Designing a minibinder against an Xcc1710-like protein

The target is an Xcc1710-like domain-containing protein from Gammaproteobacteria: MQLIHDRAEGYFFIRSISHQVARVIDRDLHASFVICVDRVVENWTPTRVEEIDEGAMQIIANLQPELVILGTGERQQFPHPGHLAALLRSGIGVEVMDNRAAARTYNLLAAEGRRAVAAFLLTAADSA

The starting binder is a 71-residue miniprotein: DPEEAALRARARRTLAYLAEEIRRVTDPDIRLYMRYLYSRLAEYYRDGPAGFRFDVRHLFGLTRYLTALAQ

The two are predicted to dock like this:
């Protein structure tokens, strides 16, 4: 999370993103993260949709989202439908996109002051 | 606009498909998410690109995925 710097921008937003790195305002993040207008959670551990479990979903839910946007990396990939349904049962919409589409969607909603929470899967670059 | 017309036509076909699948599918998690997809695609079809600010294509991908799971 960019601490004080984000108040000058008004909210956290994604300047650029790939499947390996995201630039949030002026910081590069190289691991999966969750973002909303007033917080960035940098220790969100899944790197693939299959690793998303109830704990990972609870971190997202703790931010009290109106809408969840899940960025799954380079391509749209799908978590277990039970996780999607659980959010819907709590009144929380959830949509799944590749990271670039998810970032554009999050930025649009954040600029409008909506309580969107976006979670992004990043895979670390392989070391040689 | 031919690309917009194609997306709207696909949305209309997908809405009809989801309406049928919602009645057929027995897994309650899949059915619930299909209802959500239906409402989102209906919003796109009603409002068009000017009113719907997301790229609609992810909804088509989600529909194909849920369809494969429901078989």
């Amino acid at each position: 999370m960019q601490l004080i710097h984000d108040r000058a921008e008004g909210y956290f937003f994604i300047r650029s993103i790939s499947h390996q790195v995201a630039r949030v305002i002026d910081r590069d993040l190289h691991a999966s993260f969750v973002i909303c207008v007033d917080r960035v959670v940098e220790n969100w551990t899944p790197t693939r949709v299959e690793e998303i479990d109830e704990g990972a979903m609870q971190i997202i839910a703790n931010l009290q989202p109106e809408l969840v946007i899940l960025g799954t990396g380079e391509r749209q990939q799908f978590p277990h439908p039970g996780h999607l349904a659980a959010l819907l049962r709590s009144g929380i919409g959830v949509e799944v996109m590749d990271n670039r589409a998810a970032a554009r969607t999050y930025n649009l909603l954040a600029a409008e002051g909506r309580r969107a929470v976006a979670a992004f899967l990043l895979t670390a670059a392989d070391s040689a | 606009d031919p690309e917009e017309a194609a997306l709207r036509a696909r949305a209309r076909r997908t809405l009809a498909y989801l309406a049928e699948e919602i009645r057929r599918v027995t897994d309650p998690d899949i059915r619930l998410y299909m209802r959500y997809l239906y409402s989102r695609l209906a919003e796109y079809y009603r409002d068009g690109p000017a009113g719907f600010r997301f790229d609609v294509r992810h909804l088509f991908g989600l529909t194909r995925y849920l369809t494969a799971l429901a078989q």

The site combines helix, strand and loop. The target's P81, L84, A85 and L88 form a nonpolar helical surface, with R89 at one end and the loop residues Q76 and F78 nearby. Beside it runs a strand carrying V94, E95, V96 and M97. Another target helix presents T105, L108, L109 and E112. The binder approaches with helix 2 (contacts from D29 to R40), a loop (R53 and F54) and helix 3 (contacts from H58 to L69).

All structures and binding outcomes here are computer predictions based on a model's scoring of the interface, and none is measured. Each variant is compared with its parent, the best design up to that point. Substitutions always refer to the binder.

1. L32M changes a helix 2 leucine that rests against the target's A85, L88 and R89. Computed binding goes down. Methionine still reaches L88 and R89 but loses A85, which suggests that a flexible, unbranched chain fills this spot less well than a compact, branched one. The starting design remains the parent.

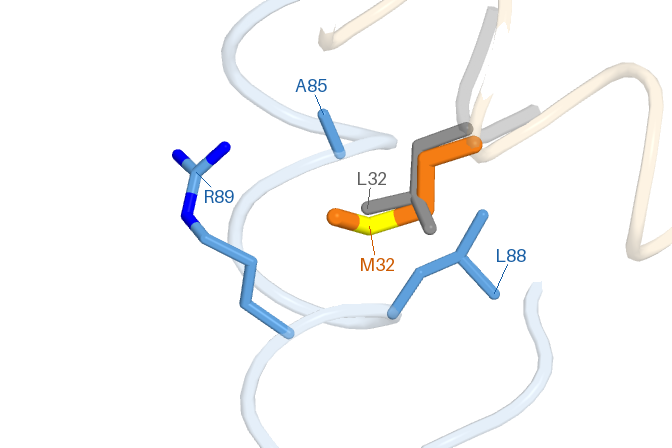
L32M beside the target's A85, L88 and R89, with the old side chain in gray, the new one in orange and target residues in blue. Only one of the repeated predictions is pictured each time, with dashes for its possible hydrogen bonds; some don't hold up in repeat predictions, and the text doesn't count them.

2. F54N replaces a loop phenylalanine that lies on the target's L67, T105 and L109. The score is essentially unchanged, and the parent stays. N54 finds no lasting contact, and binder R53 loses its salt bridge to target E112. However, binder F52 now meets target L109, and binder D55 pairs with target R104. The loop may be compensating through neighboring residues.

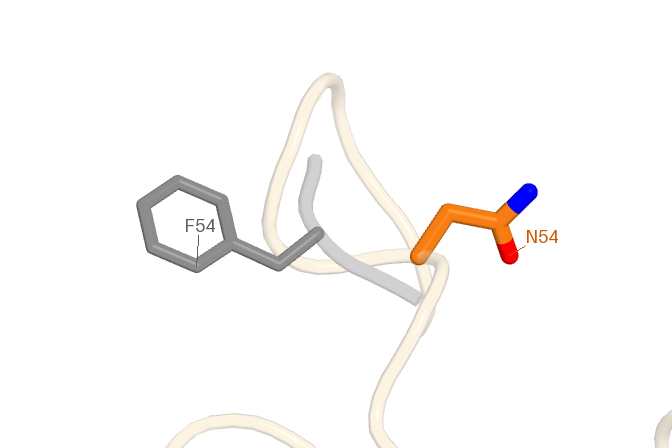
F54N, with the old binder overlaid on the new pose and no target residue near enough to draw.

3. H58N+G61S alters two positions in helix 3. H58 hydrogen-bonds to target E95, lies against E95 and M97, and makes a backbone hydrogen bond to target Q76, while G61 only grazes Q76 and F78. The variant is inferior by the score and is dropped. N58 keeps just the Q76 bond, S61 adds little, and binder L62 loses target V96. The lost histidine contacts are a plausible cause, though the two substitutions are not separated.

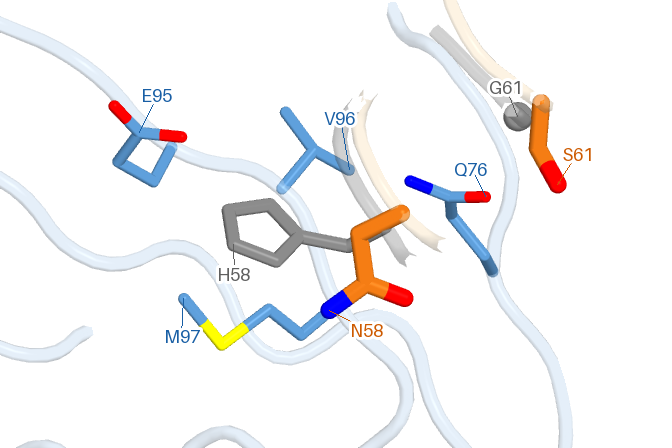
H58N+G61S with the target's Q76, E95, V96 and M97.

4. L32Y+L69D changes the leucine on the target's A85, L88 and R89, together with a helix 3 leucine on target P81. Computed binding falls sharply, so neither is kept. Y32 misses A85, as methionine did, and D69 has no stable partner. A bulky ring may fit poorly at 32, and a carboxylate is a poor match for proline's nonpolar ring. Either could account for the drop.

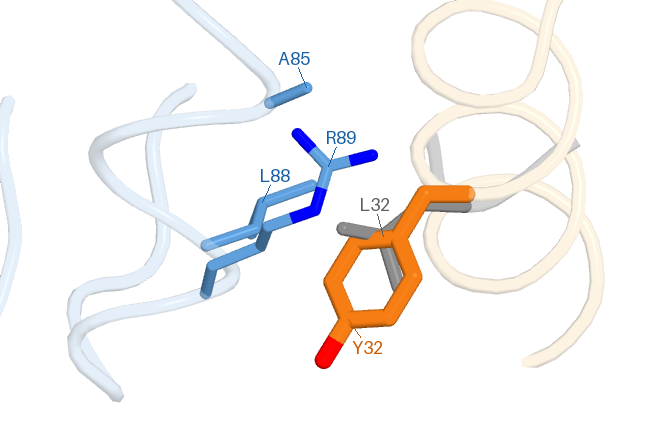
L32Y with the target's A85, L88 and R89.

5. Y33F+L69I pairs two conservative substitutions. Y33, in helix 2, lies against the target's L84, L88 and V94 and hydrogen-bonds to the V94 backbone; L69 touches target P81. By the score, the variant is far inferior and is discarded. Both new residues keep the nonpolar contacts, but F33 has no hydroxyl for the hydrogen bond. Binder Y36 picks up a bond to that backbone while losing its packing on target E95, and binder D29 and I30 lose target G82 and P81, respectively. This pair alone cannot tell us which substitution is responsible.

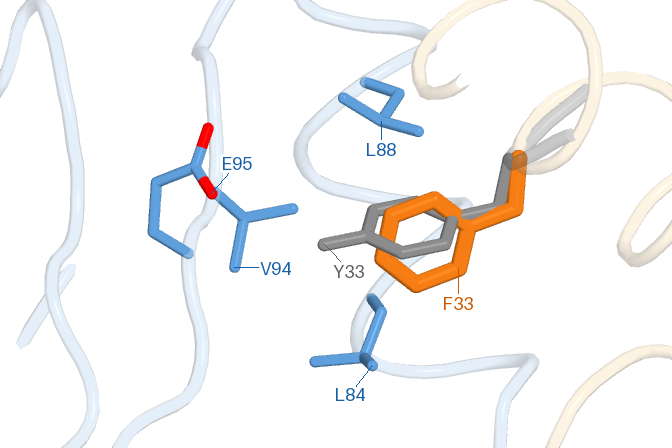
Y33F with the target's L84, L88, V94 and E95.

6. H58M acts on the histidine that contacts the target's Q76, E95 and M97. Computed binding goes down steeply, and the parent is retained. Methionine preserves the backbone bond to Q76 and the packing on M97, but loses E95 entirely. Asparagine lost E95 too, so the likely requirement in this parent is a side chain that can both reach the carboxylate and donate a hydrogen bond to it.

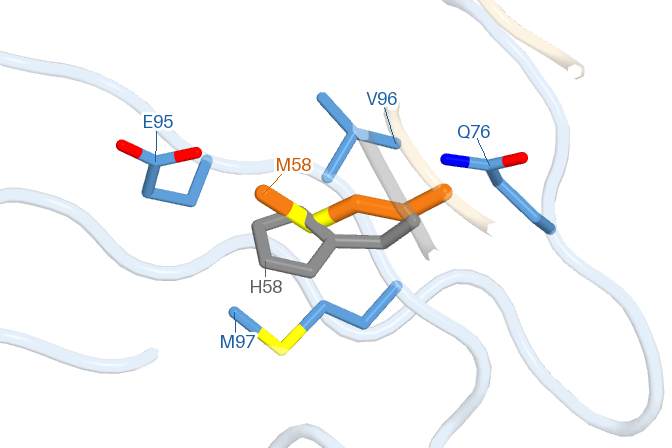
H58M with the target's Q76, E95, V96 and M97.

7. L62N puts an amide in place of a helix 3 leucine that contacts the target's F78 and V96. The variant scores level with the parent and is not adopted. N62 stays on F78 and hydrogen-bonds to Q76 and the V96 backbone. Small gains appear elsewhere, including a bond from binder Y65 to the target's Q76 backbone. The new polar contacts probably just offset the cost of placing an amide in the interface.

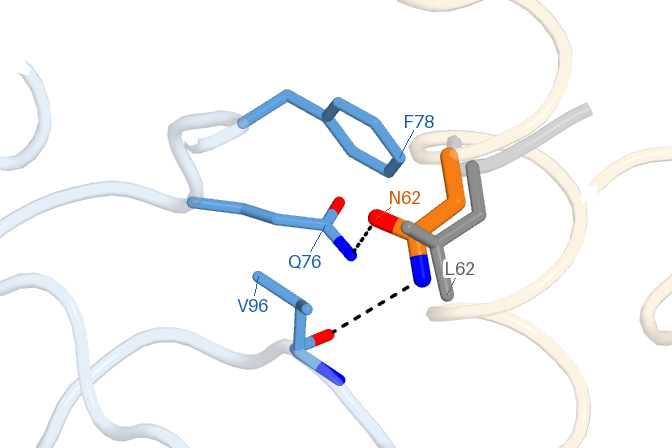
L62N with the target's Q76, F78 and V96.

8. Y33F, now on its own, removes the hydroxyl from the tyrosine that contacts the target's L84, L88 and V94. Computed binding drops a long way, and the parent stands. The ring keeps its neighbors, and binder Y36 again bonds to the target's V94 backbone, but binder I30 loses target P81, and binder Y36 and H58 each lose a contact with target E95. Y33F is thus enough to explain variant 5. An aromatic ring here seems to be accommodated well only when its hydroxyl anchors it.

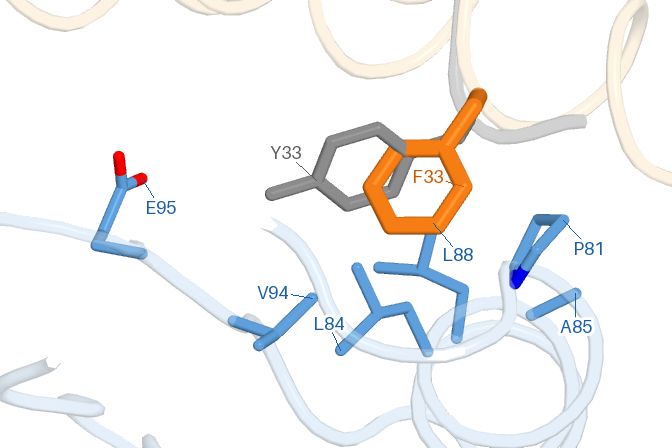
Y33F with the target's P81, L84, A85, L88, V94 and E95.

9. F54K introduces a positive charge at the loop position that rests on the target's L67, T105 and L109. The score shows no real difference, so the parent is unchanged. Lysine makes no persistent contact, and the salt bridge from binder R53 to target E112 disappears again. Since two unlike polar residues are tolerated, the phenylalanine probably contributes less than its contacts imply.

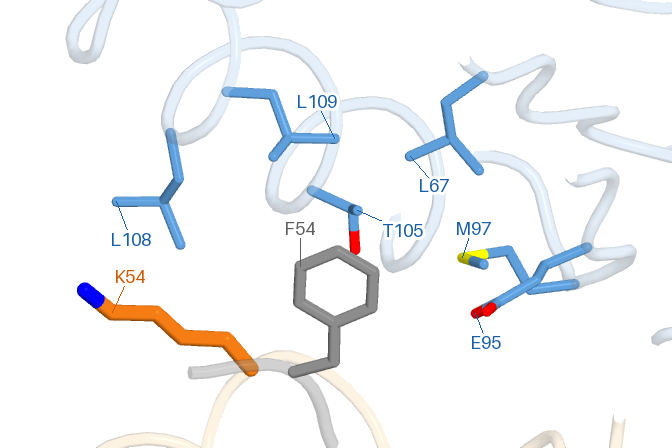
F54K with the target's L67, E95, M97, T105, L108 and L109.

10. Y33R+Y36F changes both interface tyrosines of helix 2. Y33 contacts the target's L84, L88 and V94, while Y36 lies on L88, G93 and E95 and hydrogen-bonds to E95. The variant is greatly inferior by the score and is set aside. The model cannot place it reliably, so there are no new contacts to read. A charge facing the leucines and a missing hydroxyl beside E95 are both plausible liabilities.

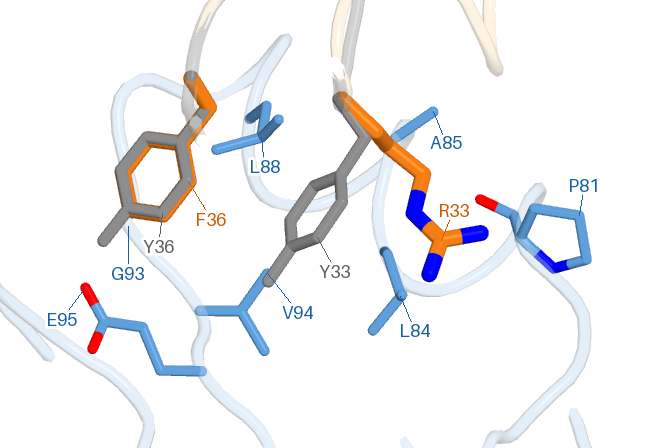
Y33R+Y36F overlaid on the parent's pose, with the target's P81, L84, A85, L88, G93, V94 and E95.

11. Y33I exchanges the ring on the target's L84, L88 and V94, and its hydrogen bond, for a branched aliphatic chain. Computed binding goes up, and this variant becomes the parent. I33 leaves V94 and settles against the target helix at P81, L84, A85 and L88, while binder Y36 bonds to the V94 backbone. That handover also occurs with phenylalanine, so it cannot explain the gain by itself. More likely, isoleucine fits the helical surface better than a ring does, which makes the tyrosine hydroxyl unnecessary.

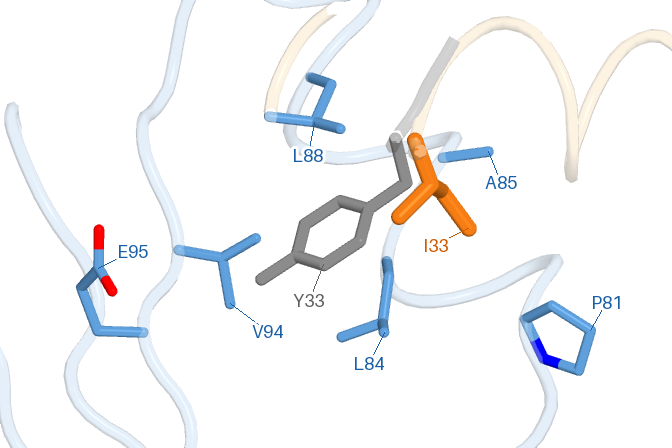
Y33I with the target's P81, L84, A85, L88, V94 and E95.

12. I33V+L62A shortens two side chains. I33 covers the target's P81, L84, A85 and L88, and L62 now touches only target F78. Computed binding holds steady, and the Y33I parent stays. V33 gives up P81, which binder I30 takes over, and A62 still reaches F78. Binder Y36 loses its bond to the target's V94 backbone but regains packing on E95. These exchanges appear to balance out.

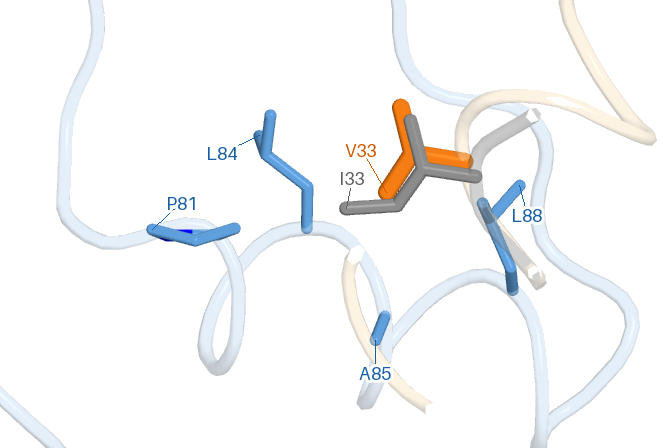
I33V with the target's P81, L84, A85 and L88.

13. Y36T+L62A again trims the leucine on target F78, this time along with the tyrosine that lies on the target's L88 and G93 and hydrogen-bonds to E95 and the V94 backbone. The variant is far inferior by the score and is not carried forward. The binder shifts position, leaving T36 only brushing L88 and A62 only brushing F78. Because L62A was tolerated in variant 12, suspicion falls on Y36T: threonine is probably too short to span the target's helix and strand. It is not tested alone, however.

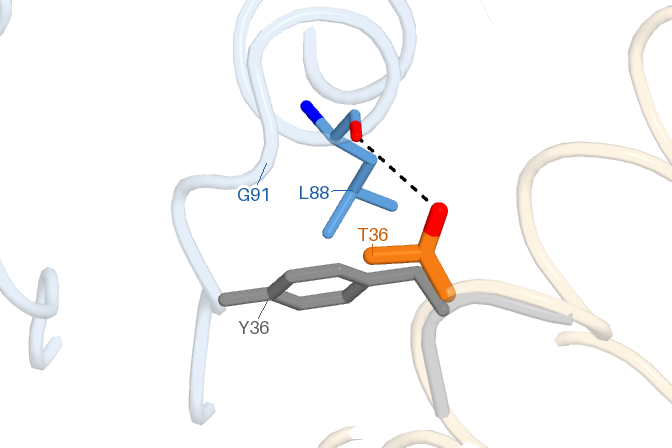
Y36T with the target's L88 and G91, the old binder overlaid on the new pose.

14. I33L swaps the isoleucine on the target's P81, L84, A85 and L88 for its isomer. The two designs are comparable by the score, and isoleucine is retained. Leucine keeps all of these contacts except A85. The surface seems to favor a branched aliphatic residue without being particular about where it branches.

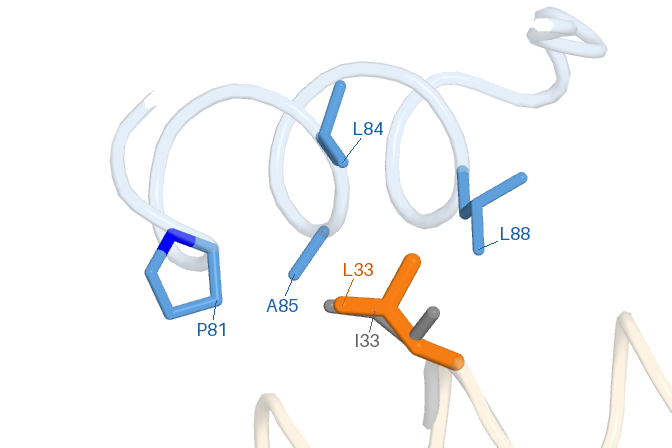
I33L with the target's P81, L84, A85 and L88.

15. R10E+L59H reverses a charge in helix 1, where R10 has no regular target contact, and replaces a helix 3 leucine that only skims target E95. The variant is superior by the score, and both substitutions pass into the new parent. H59 packs against E95 and hydrogen-bonds to it, while E10 makes no lasting contact. Binder H58 gains packing on target Q76, although the binder loop loses some contacts with target L108 and L109. Giving the carboxylate a polar partner is the likelier source of the gain, but an indirect effect of R10E cannot be excluded.

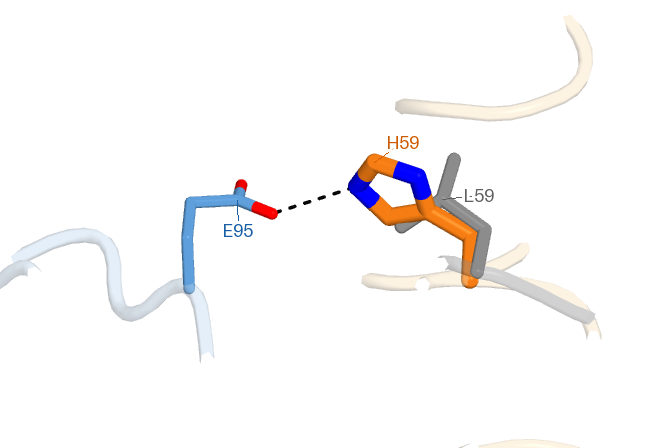
L59H with the target's E95.

16. D29W replaces a helix 2 aspartate that touches target A85 and forms a salt bridge with target R89. Computed binding goes down heavily, and the parent is kept. No dependable pose emerges. Tryptophan cannot form the salt bridge, and its bulk may also crowd the target helix.

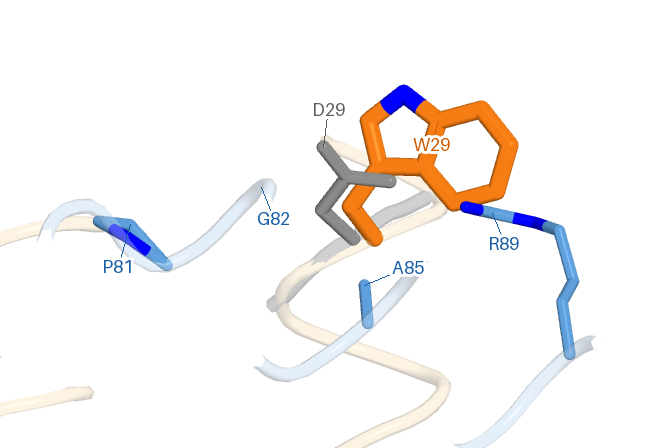
D29W overlaid on the parent's pose, with the target's P81, G82, A85 and R89.

17. D29L places a smaller nonpolar residue at the same position, beside the target's A85 and R89. This variant is inferior by the score, though less so than D29W, and D29 stays. Leucine keeps A85 but loses the salt bridge, and binder H58 no longer packs on target Q76. Taken together, the two results suggest that the negative charge matters and that extra bulk adds a further penalty.

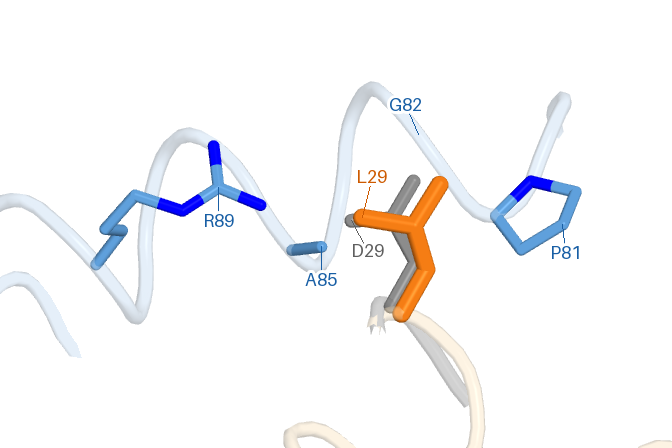
D29L with the target's P81, G82, A85 and R89.

18. L32I changes the branching of the residue on the target's A85, L88 and R89. Computed binding is about the same, so leucine remains. Isoleucine keeps all three contacts, whereas methionine and tyrosine both lost A85. This supports the inference that a compact, branched shape suits the position.

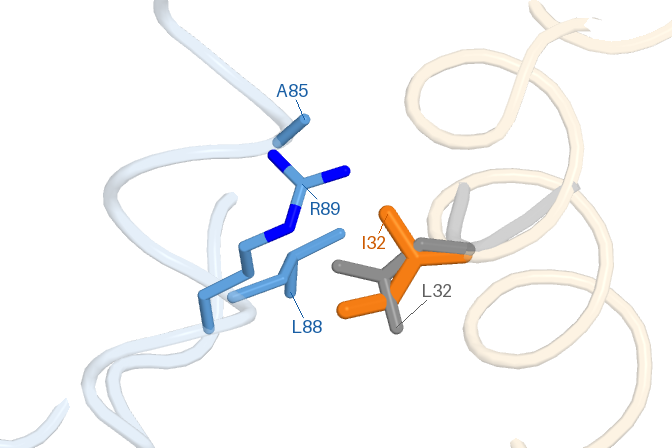
L32I with the target's A85, L88 and R89.

The best design overall is variant 15, which carries R10E+Y33I+L59H. It is far superior to the start by the score, and its interface is predicted with confidence. Its sequence is: DPEEAALRAEARRTLAYLAEEIRRVTDPDIRLIMRYLYSRLAEYYRDGPAGFRFDVRHHFGLTRYLTALAQ

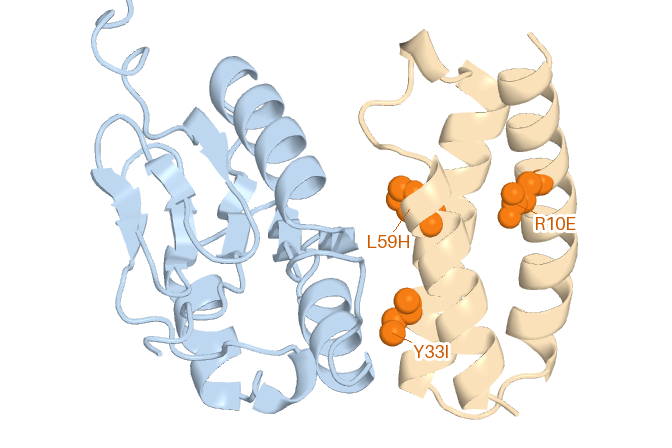
The final complex, with the target in pale blue, the binder in pale orange and the side chains that differ from the start as orange spheres.

The predictions favor a binder that covers the target's nonpolar helix with branched aliphatic residues. Leucine or isoleucine suits position 32, against A85, L88 and R89, and isoleucine or leucine suits position 33, against P81, L84, A85 and L88. At the edge of this patch, they favor aspartate at 29 to pair with target R89.

Along the target strand, the predictions favor polar partners for E95. Tyrosine at binder position 36 reaches from L88 to both E95 and the V94 backbone, and histidine at 59 bonds to E95. Histidine is also preferred at 58, although in the final model it contacts the target's Q76 and M97 rather than E95. The binder's R40 salt bridge to E95 and Y65 contact with F78 persist but are untested, and L69 on P81 is never varied alone. Binder positions 54 and 62 tolerate the polar replacements tried.

The choices to avoid, by these predictions, are nonpolar residues at 29, methionine at 32 or 58, and phenylalanine at 33. Tyrosine at 32, arginine at 33, threonine or phenylalanine at 36, asparagine at 58 and aspartate at 69 also look unfavorable, though the evidence for each comes only from a paired substitution.